Scientist: The target is an integrase from Rhodobacterales.

Target sequence: MTQEKVSPLRARMIEDMRIKGLGESSQKAHIRAVRYFVEFLGRSPDTATEEDLRAYQLHMVNTNVTPSTYNVRLVGLRFFFETTCKRPELKDCLHFRTEAPVTLASFPSFAAI

Starting minibinder: MTFKELVKKYGLDFEGAYEALKEFYEVQKKKGVSDKELDKLFKKQYKEFMEAFNAMANDDDYQ

Computed backbone of the complex, before any changes:
């Protein structure tokens, strides 16, 4: 899907990343991380609430986003909220996956509770 | 690859990415995972993180 309009918020984030000296790969990864969140949210990402971030994290788990992809997206979101939005408190709502990788064979543990 | 080499390749924000991996390490350490197993788990987690990062940066087709 091609977007020809660049939102002011995206433009600001790009400026912030350039000021921080991020390499091209990091800039692309962070922009895409925020884009995935926006596709979920359906609103401007600067309007996100703590409940929105909780719901997004559950969404990624429920749609089987791998733990590593999950964490890459969170790094981008943590940058965005802290640097561009000036809302560093939202980082407390973004919890990296820190458990050892879980395979499909782990779903029987869900039934045990 | 050294931390300096990673920063040169990915830019200054790689410190944020490294924090995710460090947090994984610290949580496993608190669970009592042996140093040998911890090194093994960290290397695996690092490899998977970098693969996901490169996929996101180059040709992102996540759904």
């Amino acid at each position: 899907m091609t977007q020809e309009k660049v939102s002011p918020l995206r433009a600001r984030m790009i400026e912030d990343m350039r000021i921080k000296g991020l390499g091209e790969s990091s800039q692309k990864a962070h922009i895409r991380a925020v884009r995935y969140f926006v596709e979920f949210l359906g609103r401007s990402p600067d309007t996100a609430t703590e409940e929105d971030l909780r719901a997004y994290q559950l969404h990624m788990v429920n749609t089987n986003v791998t733990p590593s992809t999950y964490n890459v997206r969170l790094v981008g979101l943590r940058f965005f909220f802290e640097t561009t939005c000036k809302r560093p408190e939202l980082k407390d709502c973004l919890h990296f996956r820190t458990e050892a990788p879980v395979t499909l064979a782990s779903f029987p543990s869900f039934a045990a509770i | 690859m050294t931390f300096k080499e990673l920063v040169k390749k990915y830019g200054l924000d790689f410190e944020g990415a490294y924090e995710a991996l460090k947090e994984f390490y610290e949580v496993q350490k608190k669970k009592g995972v042996s140093d040998k197993e911890l090194d093994k788990l960290f290397k695996k987690q690092y490899k998977e993180f970098m693969e996901a990062f490169n996929a996101m940066a180059n040709d992102d087709d996540y759904q």

All structures and binding changes here are computed predictions, with nothing measured at the bench.

What does A20I+F24Y do to the binder?

Colleague: Predicted affinity is lower. Both mutations lie in helix 2. I20 keeps alanine's contact with the target's F96 and also reaches N71, while Y24 holds the target's T98 but loses A100. The binder's K31 gains a salt bridge to the target's E99. Tyrosine's hydroxyl may fit poorly here, though either mutation could be responsible. The starting design remains the running best.

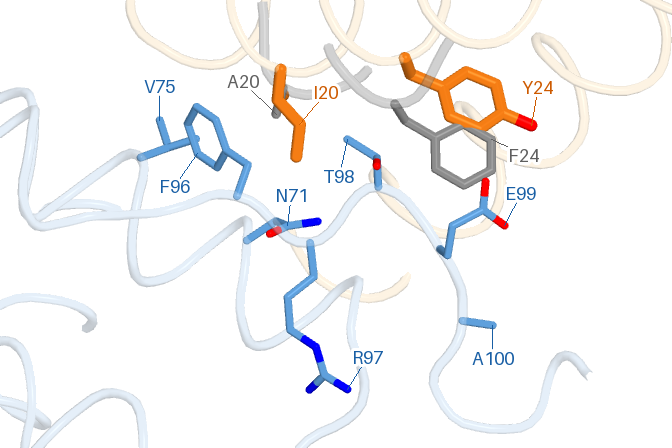
A20I+F24Y near the target's N71, F96, T98 and A100, with old side chains gray, new ones orange and target residues blue. Dashes in these pictures mark polar contacts in a single prediction; some don't hold up in repeat predictions, and the text doesn't count them.

Scientist: What about K44A+E48Q, in helix 3?

Colleague: Predicted affinity is essentially unchanged. Position 44 has no lasting target contact either way, and 48 only grazes the target's S68 and P101. Neither charge seems important, and neither mutation is kept.

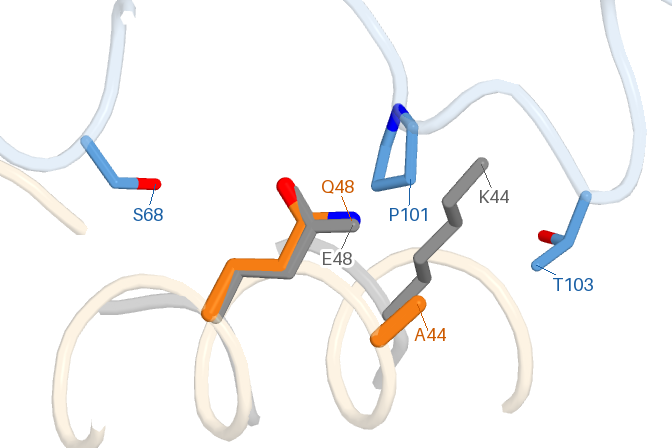
K44A+E48Q with the target's S68, P101 and T103.

Scientist: And F14E+A20V+E23A+D59P?

Colleague: That variant is more likely to bind, by the model, and becomes the running best. In the binder's loops, two previously unengaged positions find partners: E14 hydrogen-bonds to the target's S26, and P59 rests against its R32. In helix 2, V20 adds the target's N71 to its F96 contact, while the shorter A23 largely withdraws from F96 and T98. The binder shifts, and its Q28 loses a hydrogen bond to the target's T98 backbone. The new contacts may outweigh those losses, but no single mutation can be credited.

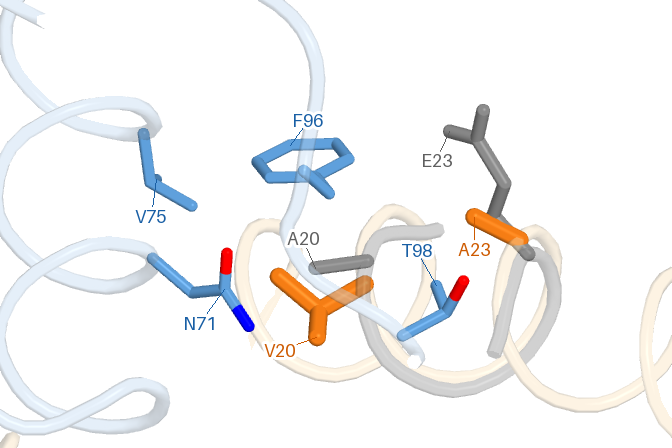
A20V+E23A beside the target's N71, V75, F96 and T98.

Scientist: How does E48Q+M56E compare with that?

Colleague: It is about as likely to bind, by the model, so the running best stands. Position 48 still just brushes the target's S68. In helix 3, M56 lies against the target's A29, R32, Y36, V72 and R73. Glutamate keeps the R32 and V72 packing and the backbone hydrogen bond to R32, gives up A29 and Y36, and forms a salt bridge with R73. Charge pairing plausibly makes up for the lost packing.

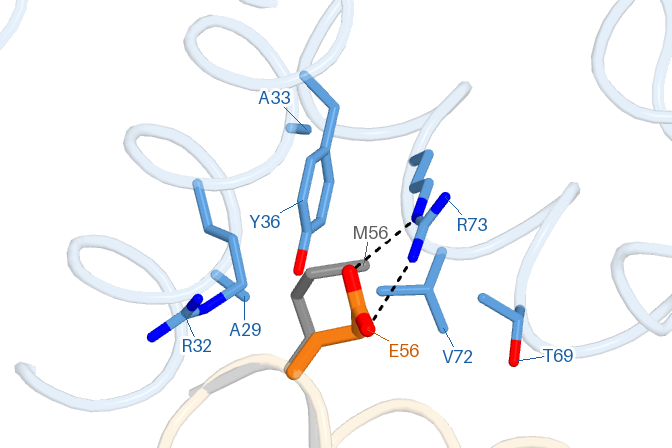
M56E among the target's A29, R32, Y36, V72 and R73.

Scientist: What happens with G16A+E37T?

Colleague: The pair is predicted to stabilize the complex and joins the running best. The contacts explain little. In helix 2, G16 skims the target's V75, and alanine adds only faint contact with its S26 and H30. Position 37, in helix 3, has no persistent contact before or after. Alanine favors a helix more than glycine does, which may help.

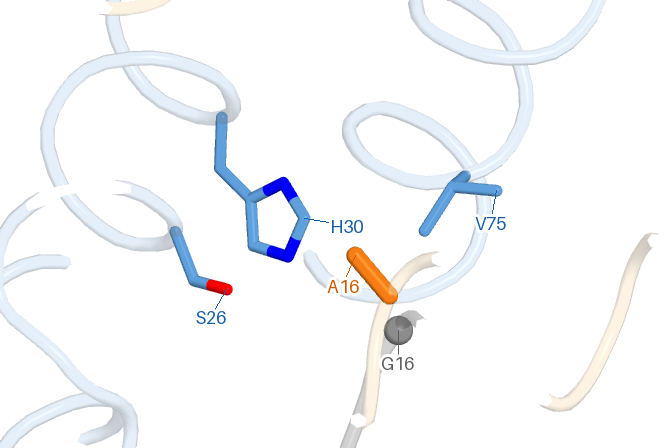
G16A near the target's S26, H30 and V75.

Scientist: And E19I+V27T, both in helix 2?

Colleague: Predicted affinity is higher, and both are carried forward. I19 gives up glutamate's salt bridge to the target's R78, but keeps F96 and adds V75, a nonpolar pair well suited to isoleucine. T27 packs against the target's T98 as valine did, and adds a hydrogen bond to it. The binder's A16 also settles against the target's V75, and its Q28 regains the bond to the T98 backbone. Helix 2 appears better seated at both spots.

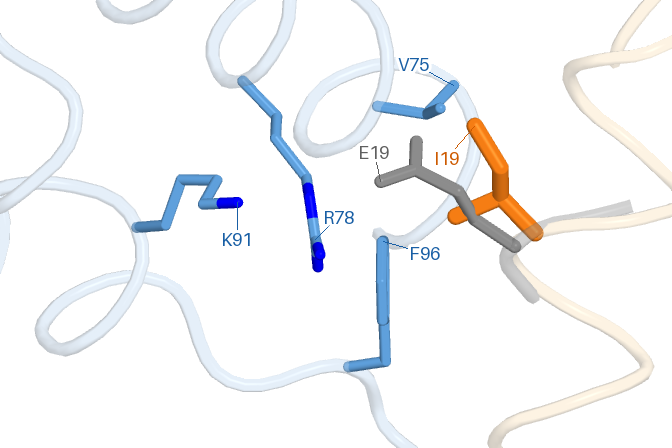
E19I with the target's V75, R78 and F96.

Scientist: What does A23Y+A52F do?

Colleague: It is much less likely to bind, by the model, and is dropped. No reliable pose emerges, so the new contacts are unknown. A23 in helix 2 sits at the edge of the target's F96 and T98, and A52 in helix 3 lies against its S68. There may be too little room for a ring at one or both sites.

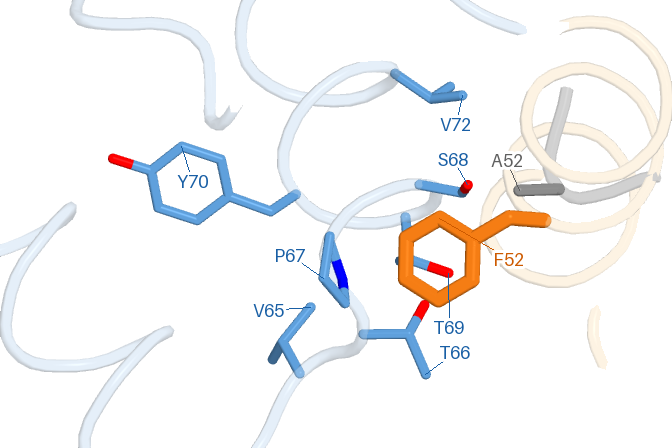
A52F near the target's S68, T69 and V72, with the variant laid onto the earlier design's pose.

Scientist: How about A16R+Q45E?

Colleague: Predicted affinity falls sharply, again without a trustworthy pose, and the running best stays. A long, charged arginine probably suits A16's place against the target's V75 poorly. But Q45E also puts a charge in helix 3, where glutamine lightly touches the target's S68 and N71, and either could matter.

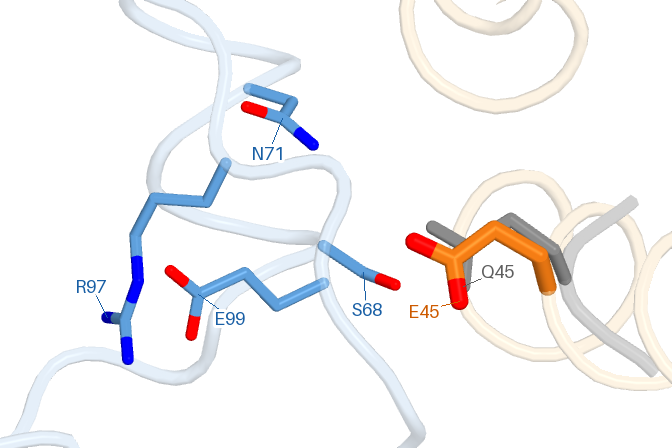
Q45E near the target's S68 and N71, with the variant laid onto the earlier design's pose.

Scientist: And T37E+M56E?

Colleague: Predicted affinity stays about level, so neither is adopted. Position 37 is still away from the target. E56 again trades packing for a salt bridge with the target's R73, this time also touching T69, while the binder's I19 loses the target's V75. Restoring E37 at no evident cost hints that G16A drove the earlier gain, though M56E clouds the comparison.

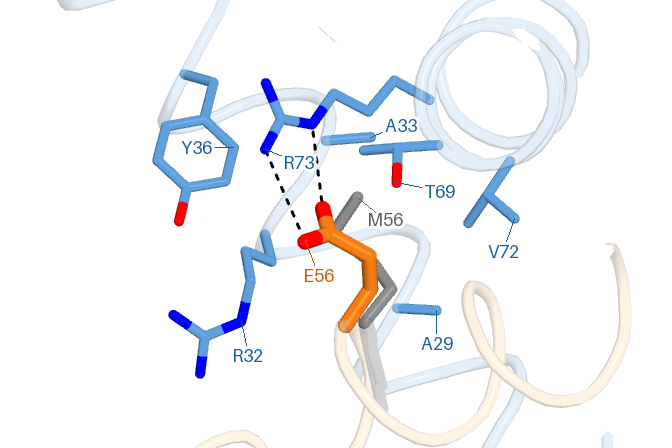
M56E with the target's R32, T69, V72 and R73.

Scientist: What comes of F24Y+Q45T?

Colleague: It is predicted to destabilize the complex severely and is discarded. Y24 only grazes the target's T98, which phenylalanine packed against, and T45 loses glutamine's light contacts. As the binder shifts, its I19 leaves the target's V75, its F49 leaves N71, and its M56 loses the backbone bond to R32. Both variants carrying F24Y fare worse, which casts suspicion on the hydroxyl without isolating it.

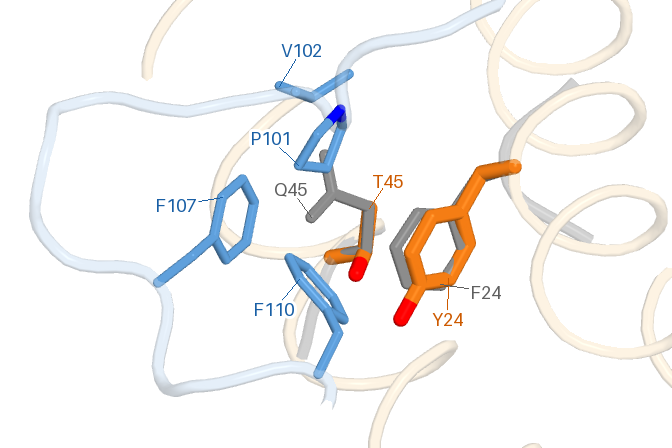
F24Y+Q45T with the target's P101, V102, F107 and F110, the old binder laid onto the new pose.

Scientist: What about Q28F+E48W?

Colleague: That variant is far less likely to bind, by the model, and isn't kept. Its pose is too uncertain to read. Phenylalanine cannot make the side-chain hydrogen bond that glutamine can offer the target's T98 backbone, and tryptophan adds considerable bulk beside the target's S68. Either might account for the drop.

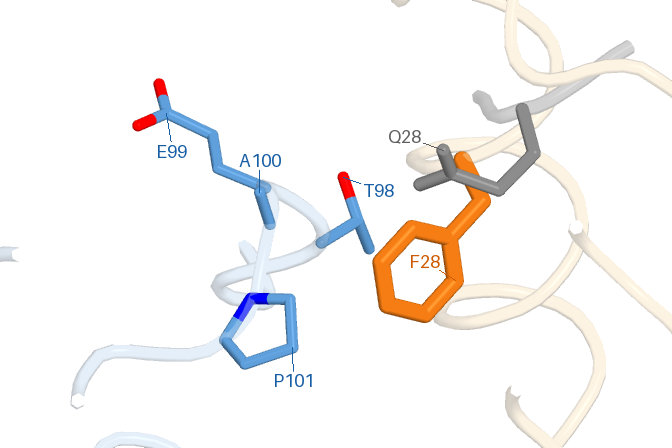
Q28F by the target's T98, E99, A100 and P101, with the variant laid onto the earlier design's pose.

Scientist: And F24N+E48D?

Colleague: Predicted affinity is much lower, leaving the running best in place. N24 still meets the target's T98, and D48 still brushes its S68. Yet the binder moves, its I19 loses the target's V75, and its T27 loses the hydrogen bond to T98. Since tyrosine and asparagine both add polarity at 24, a fully nonpolar ring may help seat helix 2, though E48D could contribute.

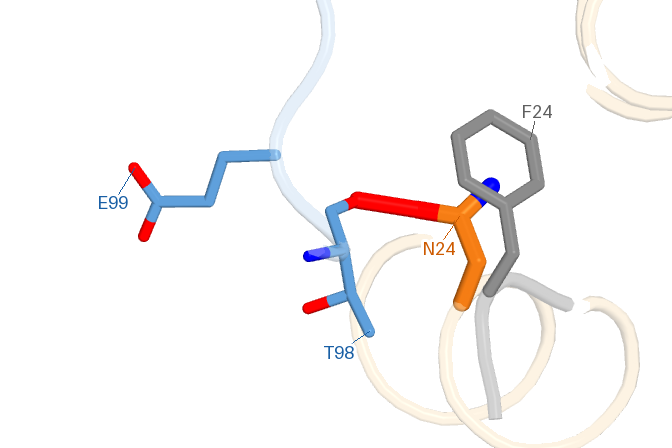
F24N next to the target's T98 and E99.

Scientist: How does A16Y+L41F fare?

Colleague: It is predicted to destabilize the complex greatly and is set aside, with no dependable pose. L41, in helix 3, has no regular target contact, though a ring there could disturb the binder's own packing. Arginine and tyrosine at 16 both accompany steep drops, suggesting that the space by the target's V75 takes only a small residue.

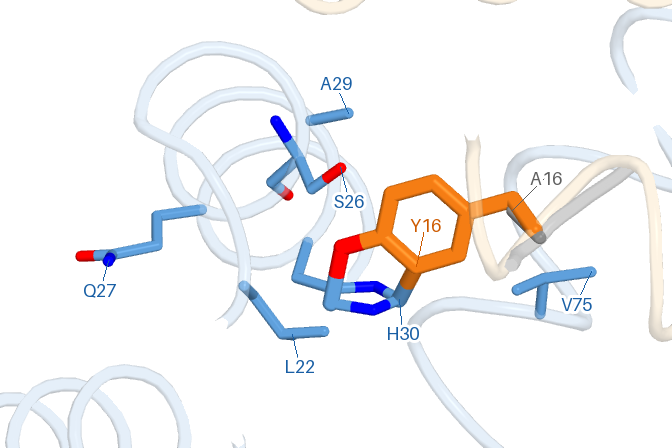
A16Y among the target's L22, S26, H30 and V75.

Scientist: And T27A+Q45L?

Colleague: That pair is less likely to bind, by the model, so T27 and Q45 stay. A27 still packs against the target's T98 but has no hydroxyl to bond with it. L45 keeps a faint contact with the target's S68 and loses N71. The missing hydrogen bond is a plausible cause, although every variant that replaces Q45 also does worse.

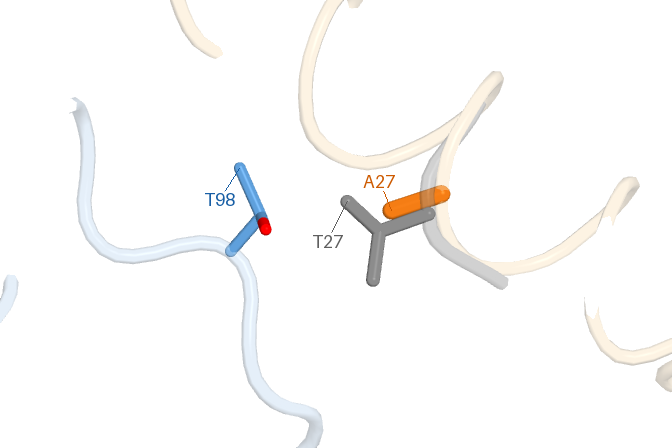
T27A beside the target's T98.

Scientist: What does F49Q+M56W do?

Colleague: Predicted affinity drops steeply, no convincing pose is found, and the running best holds. In helix 3, F49 covers the target's N71 and V72, and glutamine would remove that nonpolar surface. Rigid tryptophan may also fit poorly between the target's R32 and R73, where flexible methionine and glutamate are both accommodated.

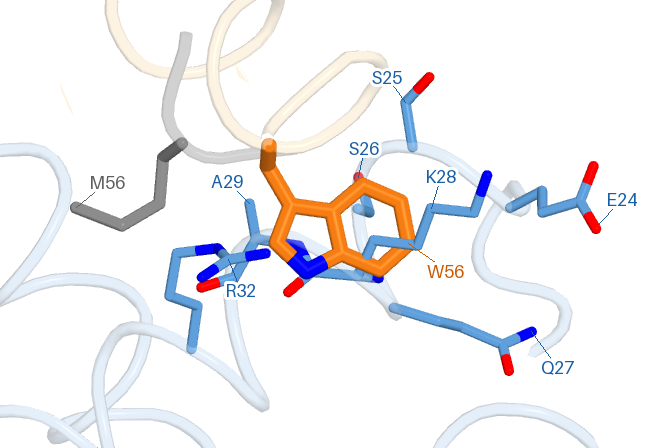
M56W near the target's S25, K28, A29 and R32, with the variant laid onto the earlier design's pose.

Scientist: How about V20T+F53M?

Colleague: It is predicted to destabilize the complex and isn't carried forward. T20 keeps the target's F96 but swaps N71 for V75, bringing a hydroxyl into nonpolar surroundings. In helix 3, M53 retains the target's S26, A29 and V72 but loses S25. Both changes could weaken hydrophobic packing.

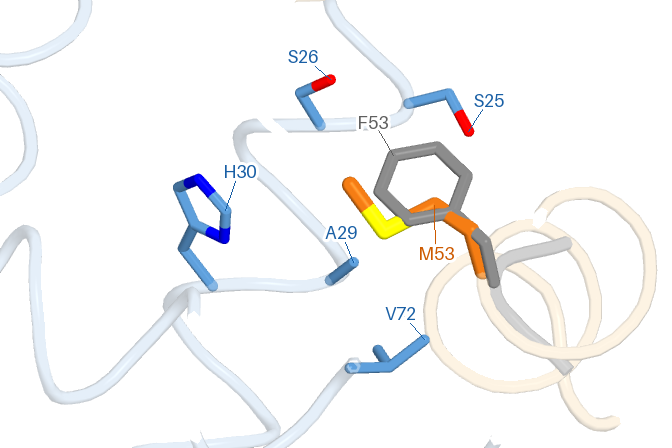
F53M with the target's S25, S26, A29 and V72.

Scientist: And A52S+A57Y, in helix 3?

Colleague: The variant is far less likely to bind, by the model, and is dropped. S52 keeps the target's S68 and adds packing and a hydrogen bond with T69. Y57 keeps the target's S25 and exchanges A29 for K28. The binder's D60 gains a salt bridge to the target's R32, while its I19 loses V75. These contacts don't explain so large a fall, but the snug alanines may matter for the fit.

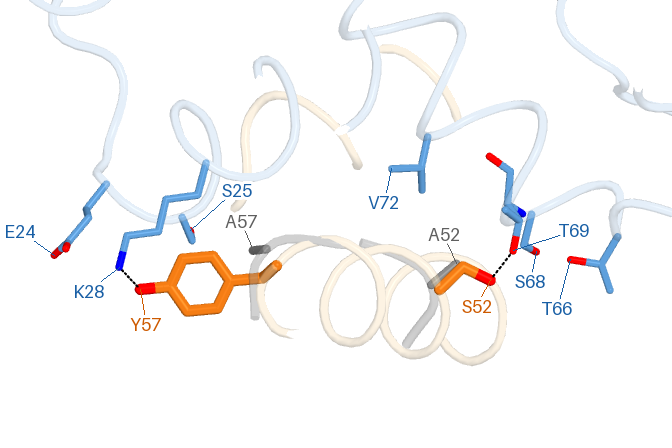
A52S+A57Y near the target's S25, K28, S68 and T69.

Scientist: Which design comes out best overall?

Colleague: The one carrying F14E+G16A+E19I+A20V+E23A+V27T+E37T+D59P. Its predicted affinity is far higher than the starting design's, and its interface is modelled with confidence.

Final sequence: MTFKELVKKYGLDEEAAYIVLKAFYETQKKKGVSDKTLDKLFKKQYKEFMEAFNAMANPDDYQ

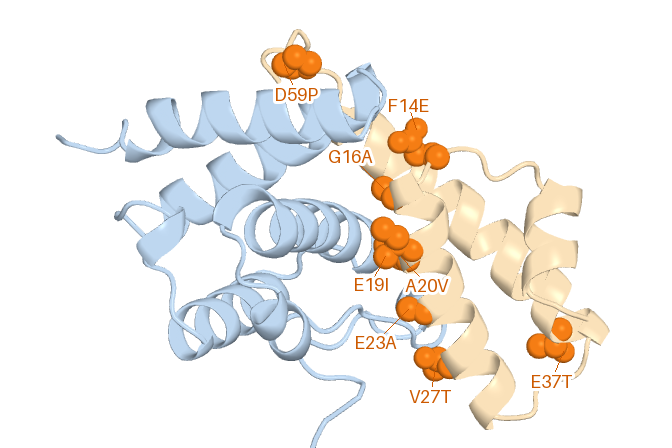
The whole final complex, with the target pale blue, the binder pale orange and side chains that differ from the start as orange spheres.

Scientist: So what does this target want from a binder?

Colleague: In helix 2, the predictions favor a small A16 and nonpolar I19 and V20 over the target's V75 and F96, with F24 packing against its T98, and T27 and Q28 hydrogen-bonding there. In helix 3, they favor aromatic F49 and F53 around the target's V72, small A52 and A57 against its S68 and S25, and a flexible residue at 56, either methionine or glutamate, by its R32 and R73. From the binder's loops, E14 bonds to the target's S26 and P59 rests on its R32.

They disfavor bulk at the binder's 16, 52 and 57, added polarity at 24 and 49, tryptophan at 56, and removing hydrogen-bonding groups at 27 and 28. Those mutations all came in pairs, so each warning is an inference. An extra salt bridge or hydrogen bond does not guarantee higher predicted affinity, and the predictions favor keeping the close packing of both helices intact.